The target is a phage tail protein from Salmonella enterica.

Target sequence: MSSLKKALLSATPEAVPCHLLGIDAFIRRMSAMELIQYDEGISAAREKDDARATVMLSAGLILSAMVTDKGVPYAREDLPTEEEIAGKFDHGAIIDAVSKIQRCSYGTLEEAEKN

Starting nanobody, numbered sequentially along the chain: EVQLVESGGGLVQAGDSLRLSCTASGRTLSNTNVAWFRQAPGKEREFVSVIKLLQGRTDYADSVRGRFSISADSAKNTVYLQMNSLKPEDTAVYYCAVNSPLLFRSYEKGDFYDHWGQGTQVTVSS

Folding the sequences together gives this model.
Amino acid sequence: MSSLKKALLSATPEAVPCHLLGIDAFIRRMSAMELIQYDEGISAAREKDDARATVMLSAGLILSAMVTDKGVPYAREDLPTEEEIAGKFDHGAIIDAVSKIQRCSYGTLEEAEKN
Amino acid sequence: EVQLVESGGGLVQAGDSLRLSCTASGRTLSNTNVAWFRQAPGKEREFVSVIKLLQGRTDYADSVRGRFSISADSAKNTVYLQMNSLKPEDTAVYYCAVNSPLLFRSYEKGDFYDHWGQGTQVTVSS
């Protein structure tokens, strides 16, 4: 692997402070492909009128974005499941969290801001 | 349209190693979660390992952590399960499965996997 290729693909994402789902947490910027796959999954679920799938995909996006204050992914046992998120939080809270993650990934934010 | 074919199973003795392969056709695996599950006779299917190829992350059931290793070869559209220090308790049919929607945490539940291989038998004698 060339040194440019290795350098570009080895970069570590930074942790961004964010208040979501009722707590102060840290999130990472999502890759372009991660956002594309989320958007395609949501579109497919909506085409089938599958509200359960839309909630599960949204919960998955939120969980995948969460990191420690040092940008380190959480271990499996430290994360709730998508079902637990969907059972705990209302739709508005989930939408707000997704919006903050998308905006953080689209631009540079001190904290993920809603808009 | 996705087809998964497992291979590499067989009869081995306790302490031996074995490598399973799961090769996909009909789509690339590069943006999927690919998991191994196993089912022993008379038992429920259980999670073994996952590789989340979109994020480049792996995980393992506690019963195999440190002994099994999951990896991928994107050029061959193949995921491998390297099984070391095999025990009689590892005897099962091993299945690979892929999830079209991205489930980040709930990858331990087989119900969320859309496509499954037919399985390969692993038998570990004492």

All structures and changes in binding described here are computational predictions rather than experimental observations.

## Mutant 1

L102I and F104Y alter the binder's CDR3, where L102 grazes target L57 and F104 rests on target G60, L63, S64 and L79. The modelled interface improves, making this mutant the incumbent, the best design so far. Y104 keeps the old contacts, while I102 reaches target Q37, a possible source of the gain.

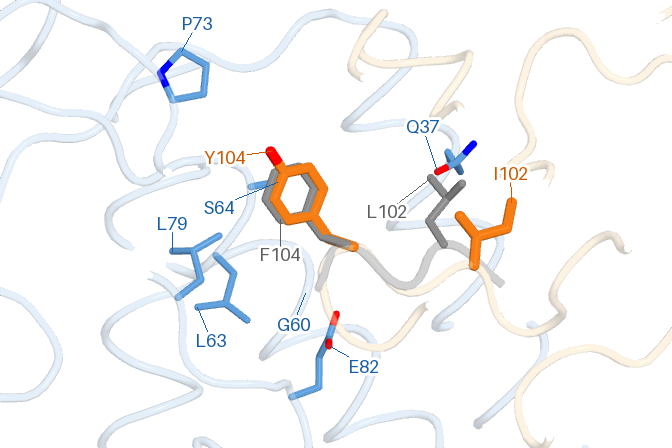
L102I and F104Y near target Q37, L63 and L79, with old side chains gray, new ones orange and target residues blue. Here and below, any dashes link polar atoms that lie close in one sampled model; only those that persist from model to model count as bonds in the text.

## Mutant 2

S106H and E108Q replace a serine hydrogen-bonded to target E82 and E83 and a glutamate salt-bridged to target R76. The pair is predicted to impair binding severely. No reliable pose emerges, perhaps because histidine crowds the serine's site and glutamine lacks the complementary charge.

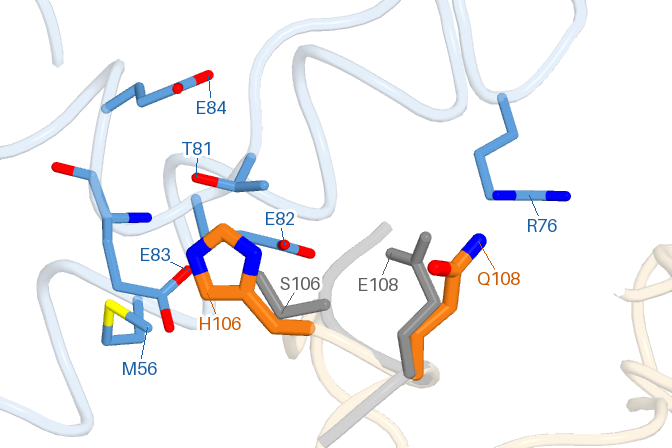
S106H and E108Q overlaid on the incumbent's pose, near target R76, E82 and E83.

## Mutant 3

D59S removes a CDR2 salt bridge to target R76, and Y104F reverts the ring lying against target L63 and L79. A far weaker binder is expected, its placement uncertain. Since the starting design accommodates F104, the lost charge is the likelier cause.

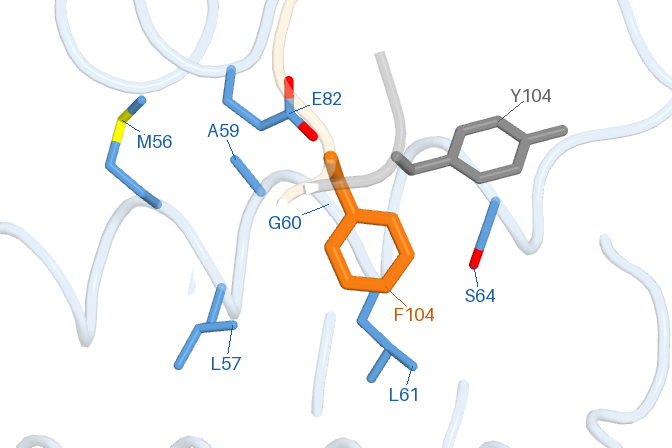
Y104F overlaid on the incumbent's pose, near target G60, S64 and E82.

## Mutant 4

Y104F now accompanies R105T, which replaces an arginine hydrogen-bonded to the target backbone at R76 and L79. The modelled interface deteriorates sharply. New contacts cannot be assigned, but threonine is probably too short for those bonds.

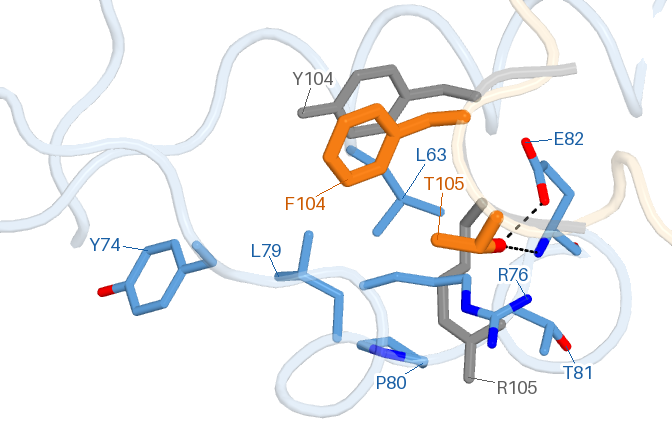
Y104F and R105T with target L63, R76 and L79.

## Mutant 5

S106P and E108D change the binder's partners for target E82 and R76, respectively. Predicted binding is greatly impaired, and the pose is unresolved. Proline cannot donate a backbone hydrogen bond, and aspartate may fall short of the arginine.

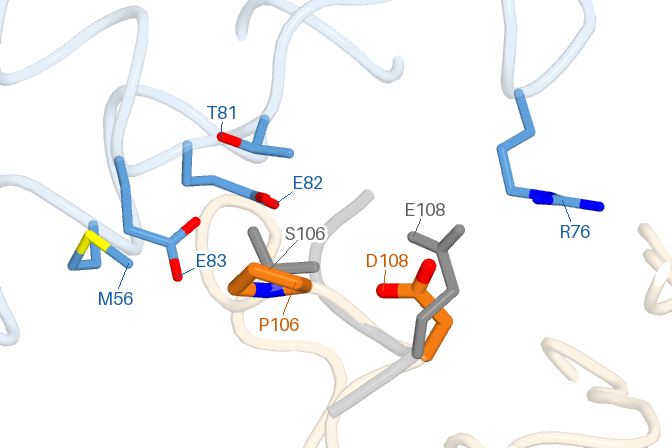
S106P and E108D overlaid on the incumbent's pose, near target R76 and E82.

## Mutant 6

Y107H and E108R replace two residues lying against target R76. This mutant is expected to be a much weaker binder. Its geometry is uncertain, although the charge reversal plausibly turns attraction into repulsion.

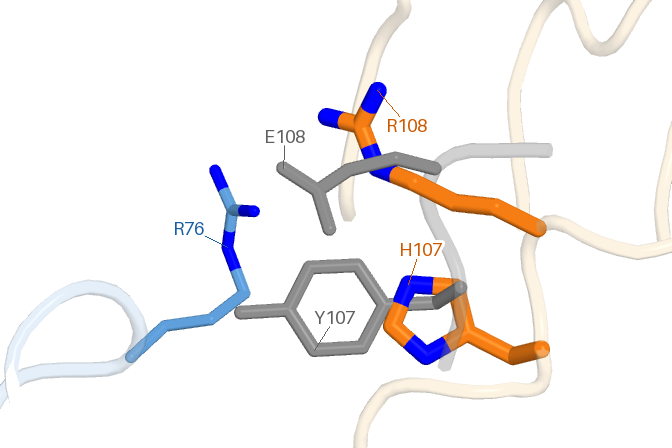
Y107H and E108R with target R76.

## Mutant 7

P101Y replaces a proline touching target L57, while I102L and Y104F revert the residues against target Q37 and L63. The modelled interface improves greatly, and all three replacements pass into the new incumbent.

In a shifted pose, Y101 lies on target G41 and L57, its backbone hydrogen-bonded to Q37, and L102 nestles against target Q37, Y38 and L61. Binder Q55 gains a bond to target Q37 and F112 reaches target A53 and L57, although framework Y60 and D62 release target R76. The tyrosine plausibly fills space left by the tiny glycine, seating the loop better against the helices.

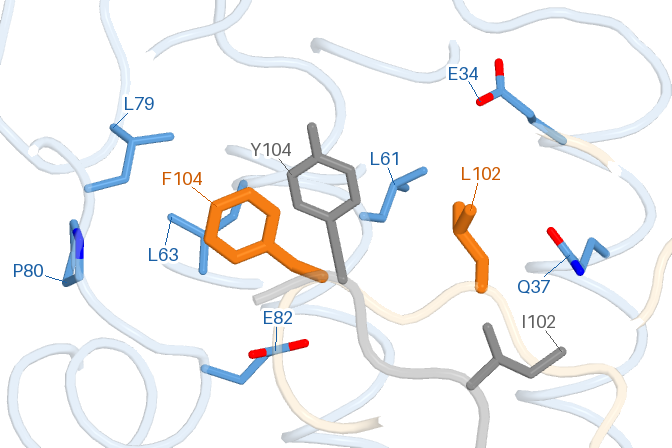
I102L and Y104F with target Q37, L61, L63 and L79.

## Mutant 8

Y101L removes the ring over target G41 and L57, and S106K the hydroxyl bonded to target E82. Together they are predicted to impair binding heavily, leaving no dependable pose. Lysine's charge suits the nearby acids, but its length may not.

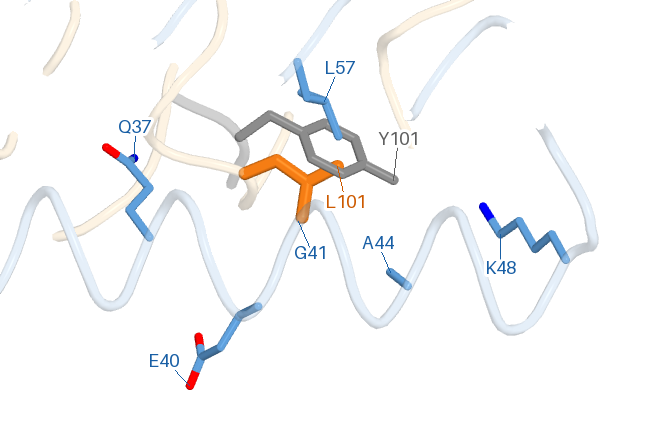
Y101L overlaid on the incumbent's pose, near target Q37, G41 and L57.

## Mutant 9

Y101L recurs with L102V, which shortens the leucine against target Q37, Y38 and L61. The expected result is a far weaker binder without a settled pose. Both smaller side chains may leave the helical surface poorly covered.

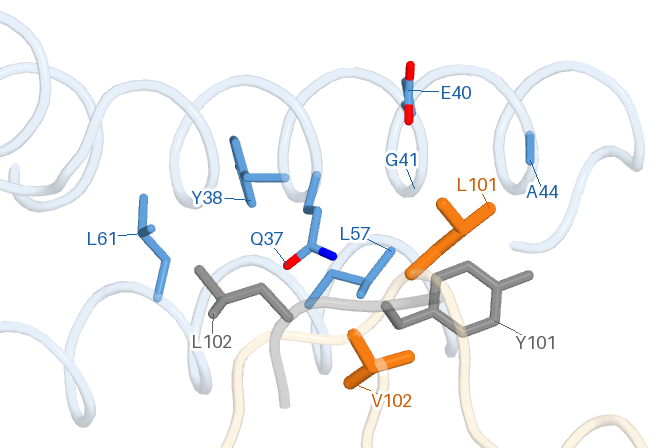
Y101L and L102V with target Y38, G41, L57 and L61.

## Mutant 10

L54I alters a CDR2 contact with target M33, E34 and Q37, S100L a residue whose backbone bonds to Q37, and F104A the ring on target L63 and L79. The modelled interface deteriorates drastically and cannot be placed reliably. Lost aromatic packing is a plausible cause, though the three effects are inseparable.

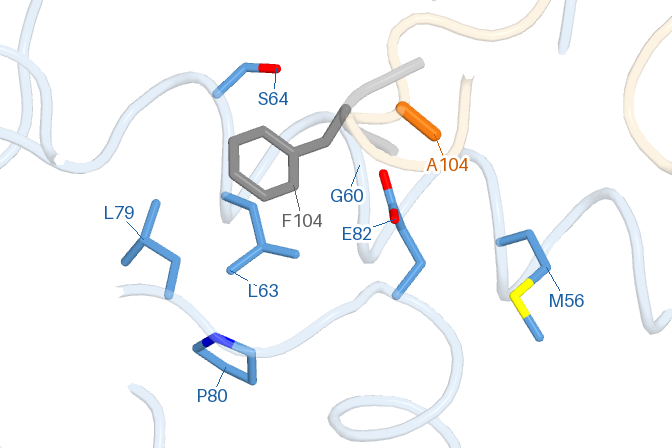
F104A with target L63, L79 and E82.

## Mutant 11

L103N changes a leucine with only glancing contacts, F104M the ring on target L63 and L79, and Y107Q a hydrogen-bond partner of target R76. Binding is predicted to suffer greatly. No trustworthy pose remains, possibly because flexible side chains substitute poorly for two rigid rings.

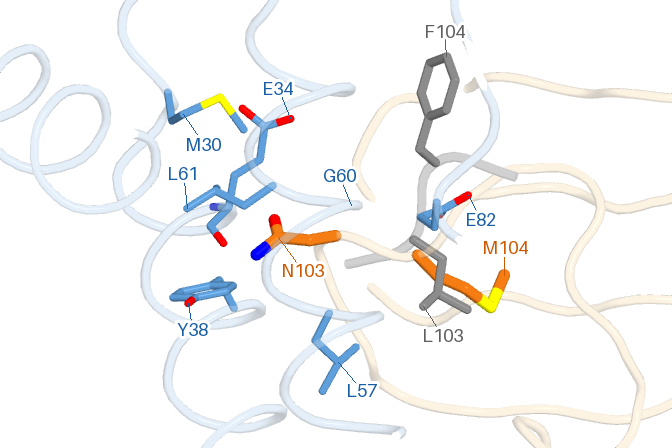
L103N and F104M overlaid on the incumbent's pose, near target L57, G60 and E82.

## Mutant 12

Q55N shortens a hydrogen-bond partner of target Q37, while L102W and F104K replace residues against target L61 and L63, respectively. A much weaker binder is expected, with its contacts undetermined. Tryptophan may be too bulky, and lysine would bring charge into a hydrophobic patch.

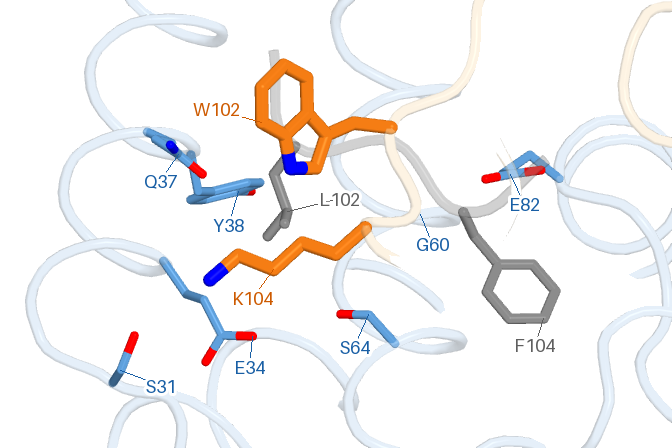
L102W and F104K with target Q37, Y38, G60 and E82.

## Mutant 13

D59Y and S106G replace side chains bonded to target R76 and E82, respectively. The modelled interface deteriorates. Y59 still touches the arginine but forms no salt bridge, G106 keeps only the backbone bond, and binder Y101 loses its bond to target Q37. These polar losses probably explain the decline.

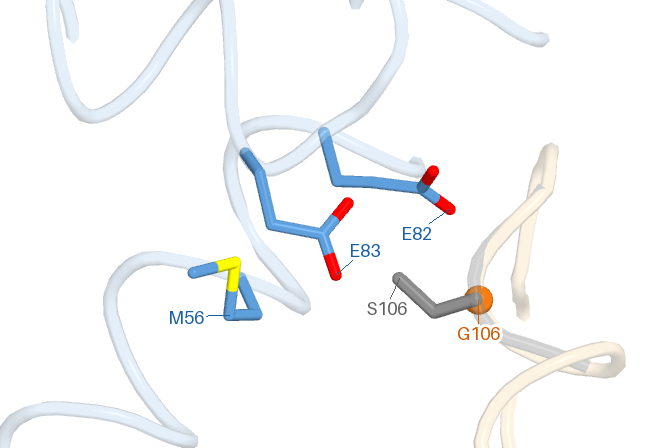
S106G with target M56, E82 and E83.

## Mutant 14

L102F enlarges the residue against target Q37, Y38 and L61, and F104Y adds a hydroxyl to the ring on target L63 and L79. The combination is predicted to impair binding severely. F102 additionally reaches target M30, E34 and S64, yet the backbone bonds from Y101 to target Q37 and from position 104 to target E82 disappear. Extra bulk may be displacing the loop.

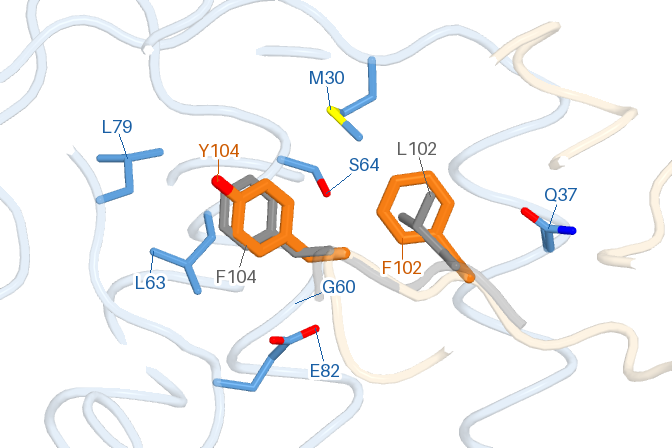
L102F and F104Y with target M30, Q37, L63 and E82.

## Mutant 15

F104Y, at the same hydrophobic patch, is paired with D111S, which removes a salt bridge to target R52. Predicted binding is essentially unchanged, and the incumbent stays. Y104 meets target G60, L63 and E82, while S111 only brushes target K48. The bridge appears dispensable, unless the replacements offset each other.

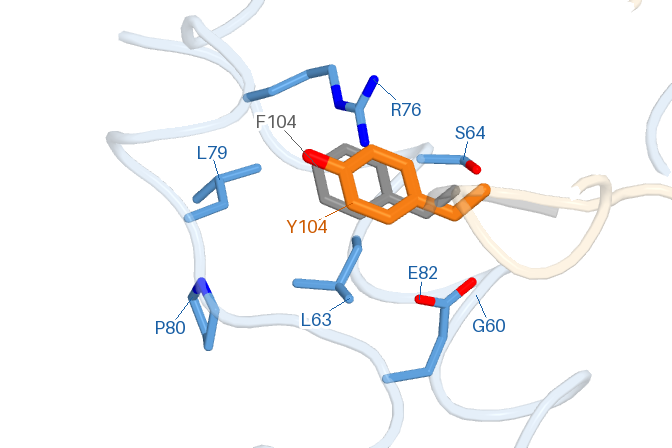
F104Y with target G60, L63 and E82.

## Mutant 16

S106T modifies the serine bonded to target E82, and K109H a lysine scarcely reaching target E83. The modelled interface holds level, so neither is carried forward. T106 keeps the backbone bond but trades its side-chain bond for packing, and H109 hydrogen-bonds to target E83, perhaps in compensation.

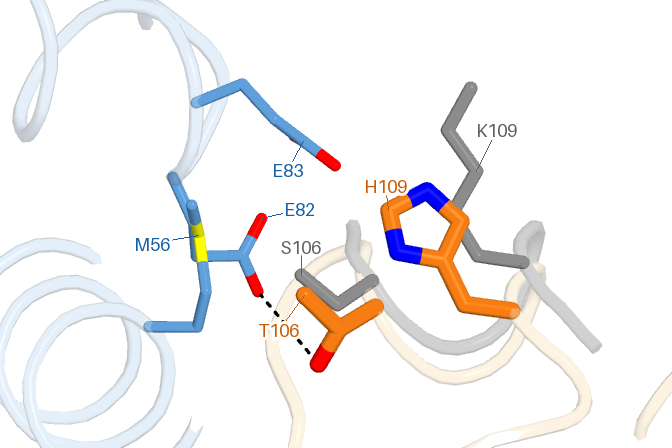
S106T and K109H with target E82 and E83.

## Mutant 17

L102N puts a polar group where leucine meets target Y38 and L61, while R105G and Y107A strip two side chains from around target R76. This is expected to be a far weaker binder. It has no well-defined pose, probably because both patches lose support at once.

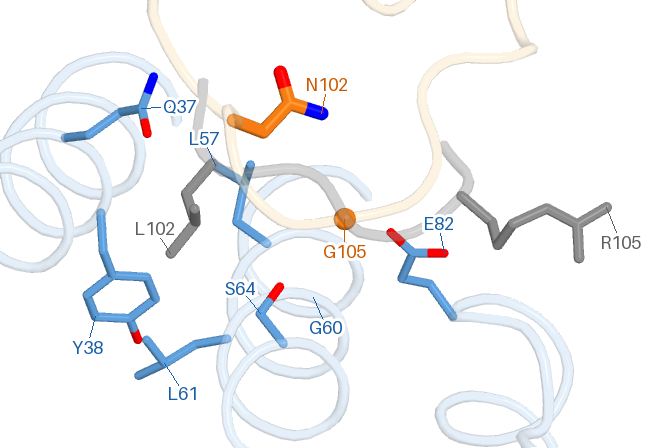
L102N and R105G overlaid on the incumbent's pose, near target Y38, L61 and E82.

## Mutant 18

F104Y, beside target L63 and L79, joins F112L, which replaces a ring spanning target A53, M56 and L57. The modelled interface deteriorates sharply. Y104 retains the old contacts, whereas L112 reaches only target A53. Since mutant 15 tolerates Y104, lost packing at binder position 112 is the likelier cause.

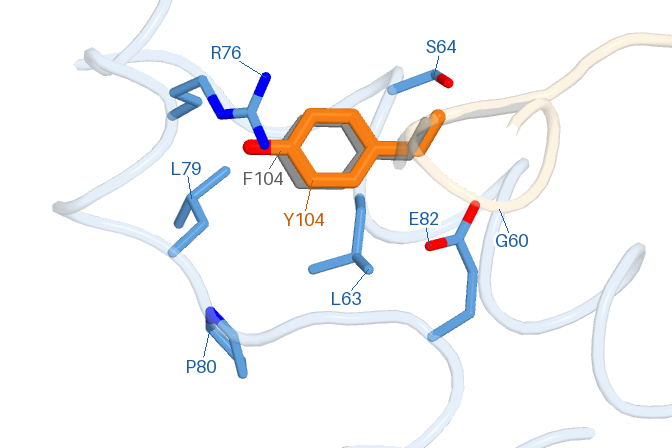
F104Y with target G60, L63, L79 and E82.

## What the predictions favor

The best design overall is mutant 7: EVQLVESGGGLVQAGDSLRLSCTASGRTLSNTNVAWFRQAPGKEREFVSVIKLLQGRTDYADSVRGRFSISADSAKNTVYLQMNSLKPEDTAVYYCAVNSYLLFRSYEKGDFYDHWGQGTQVTVSS

It differs from the start only by P101Y, so this one replacement accounts for its much stronger predicted binding.

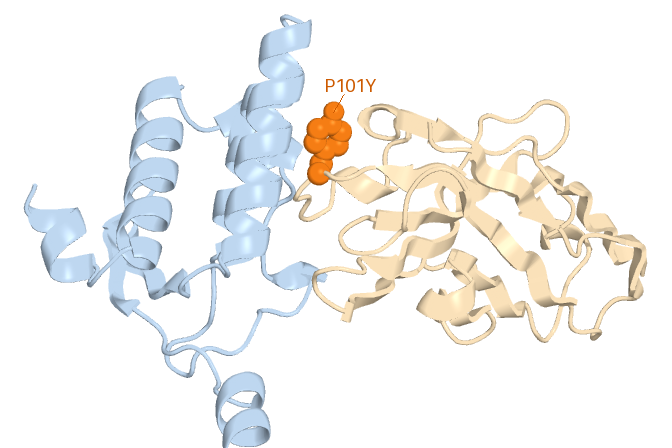
The final complex, with the target pale blue, the binder pale orange and the P101Y side chain as orange spheres.

The predictions favor a CDR3 that covers the target's helices with well-fitted hydrophobic side chains: tyrosine at 101 over target G41 and L57, leucine at 102 against target Y38 and L61, phenylalanine or tyrosine at 104 beside target L63, and phenylalanine at 112 across target A53, M56 and L57.

Around this core, they favor acidic D59 and E108, together with R105 and Y107, at target R76, and serine or threonine at binder position 106 for target E82. Backbone hydrogen bonds to target Q37 and E82 appear to position the loop, while binder positions 109 and 111 seem more permissive.

The changes to avoid, inferred from mutants with several replacements each, are shrinking the aromatic residues, placing bulky or polar groups at binder position 102, and removing the negative charges that face target R76.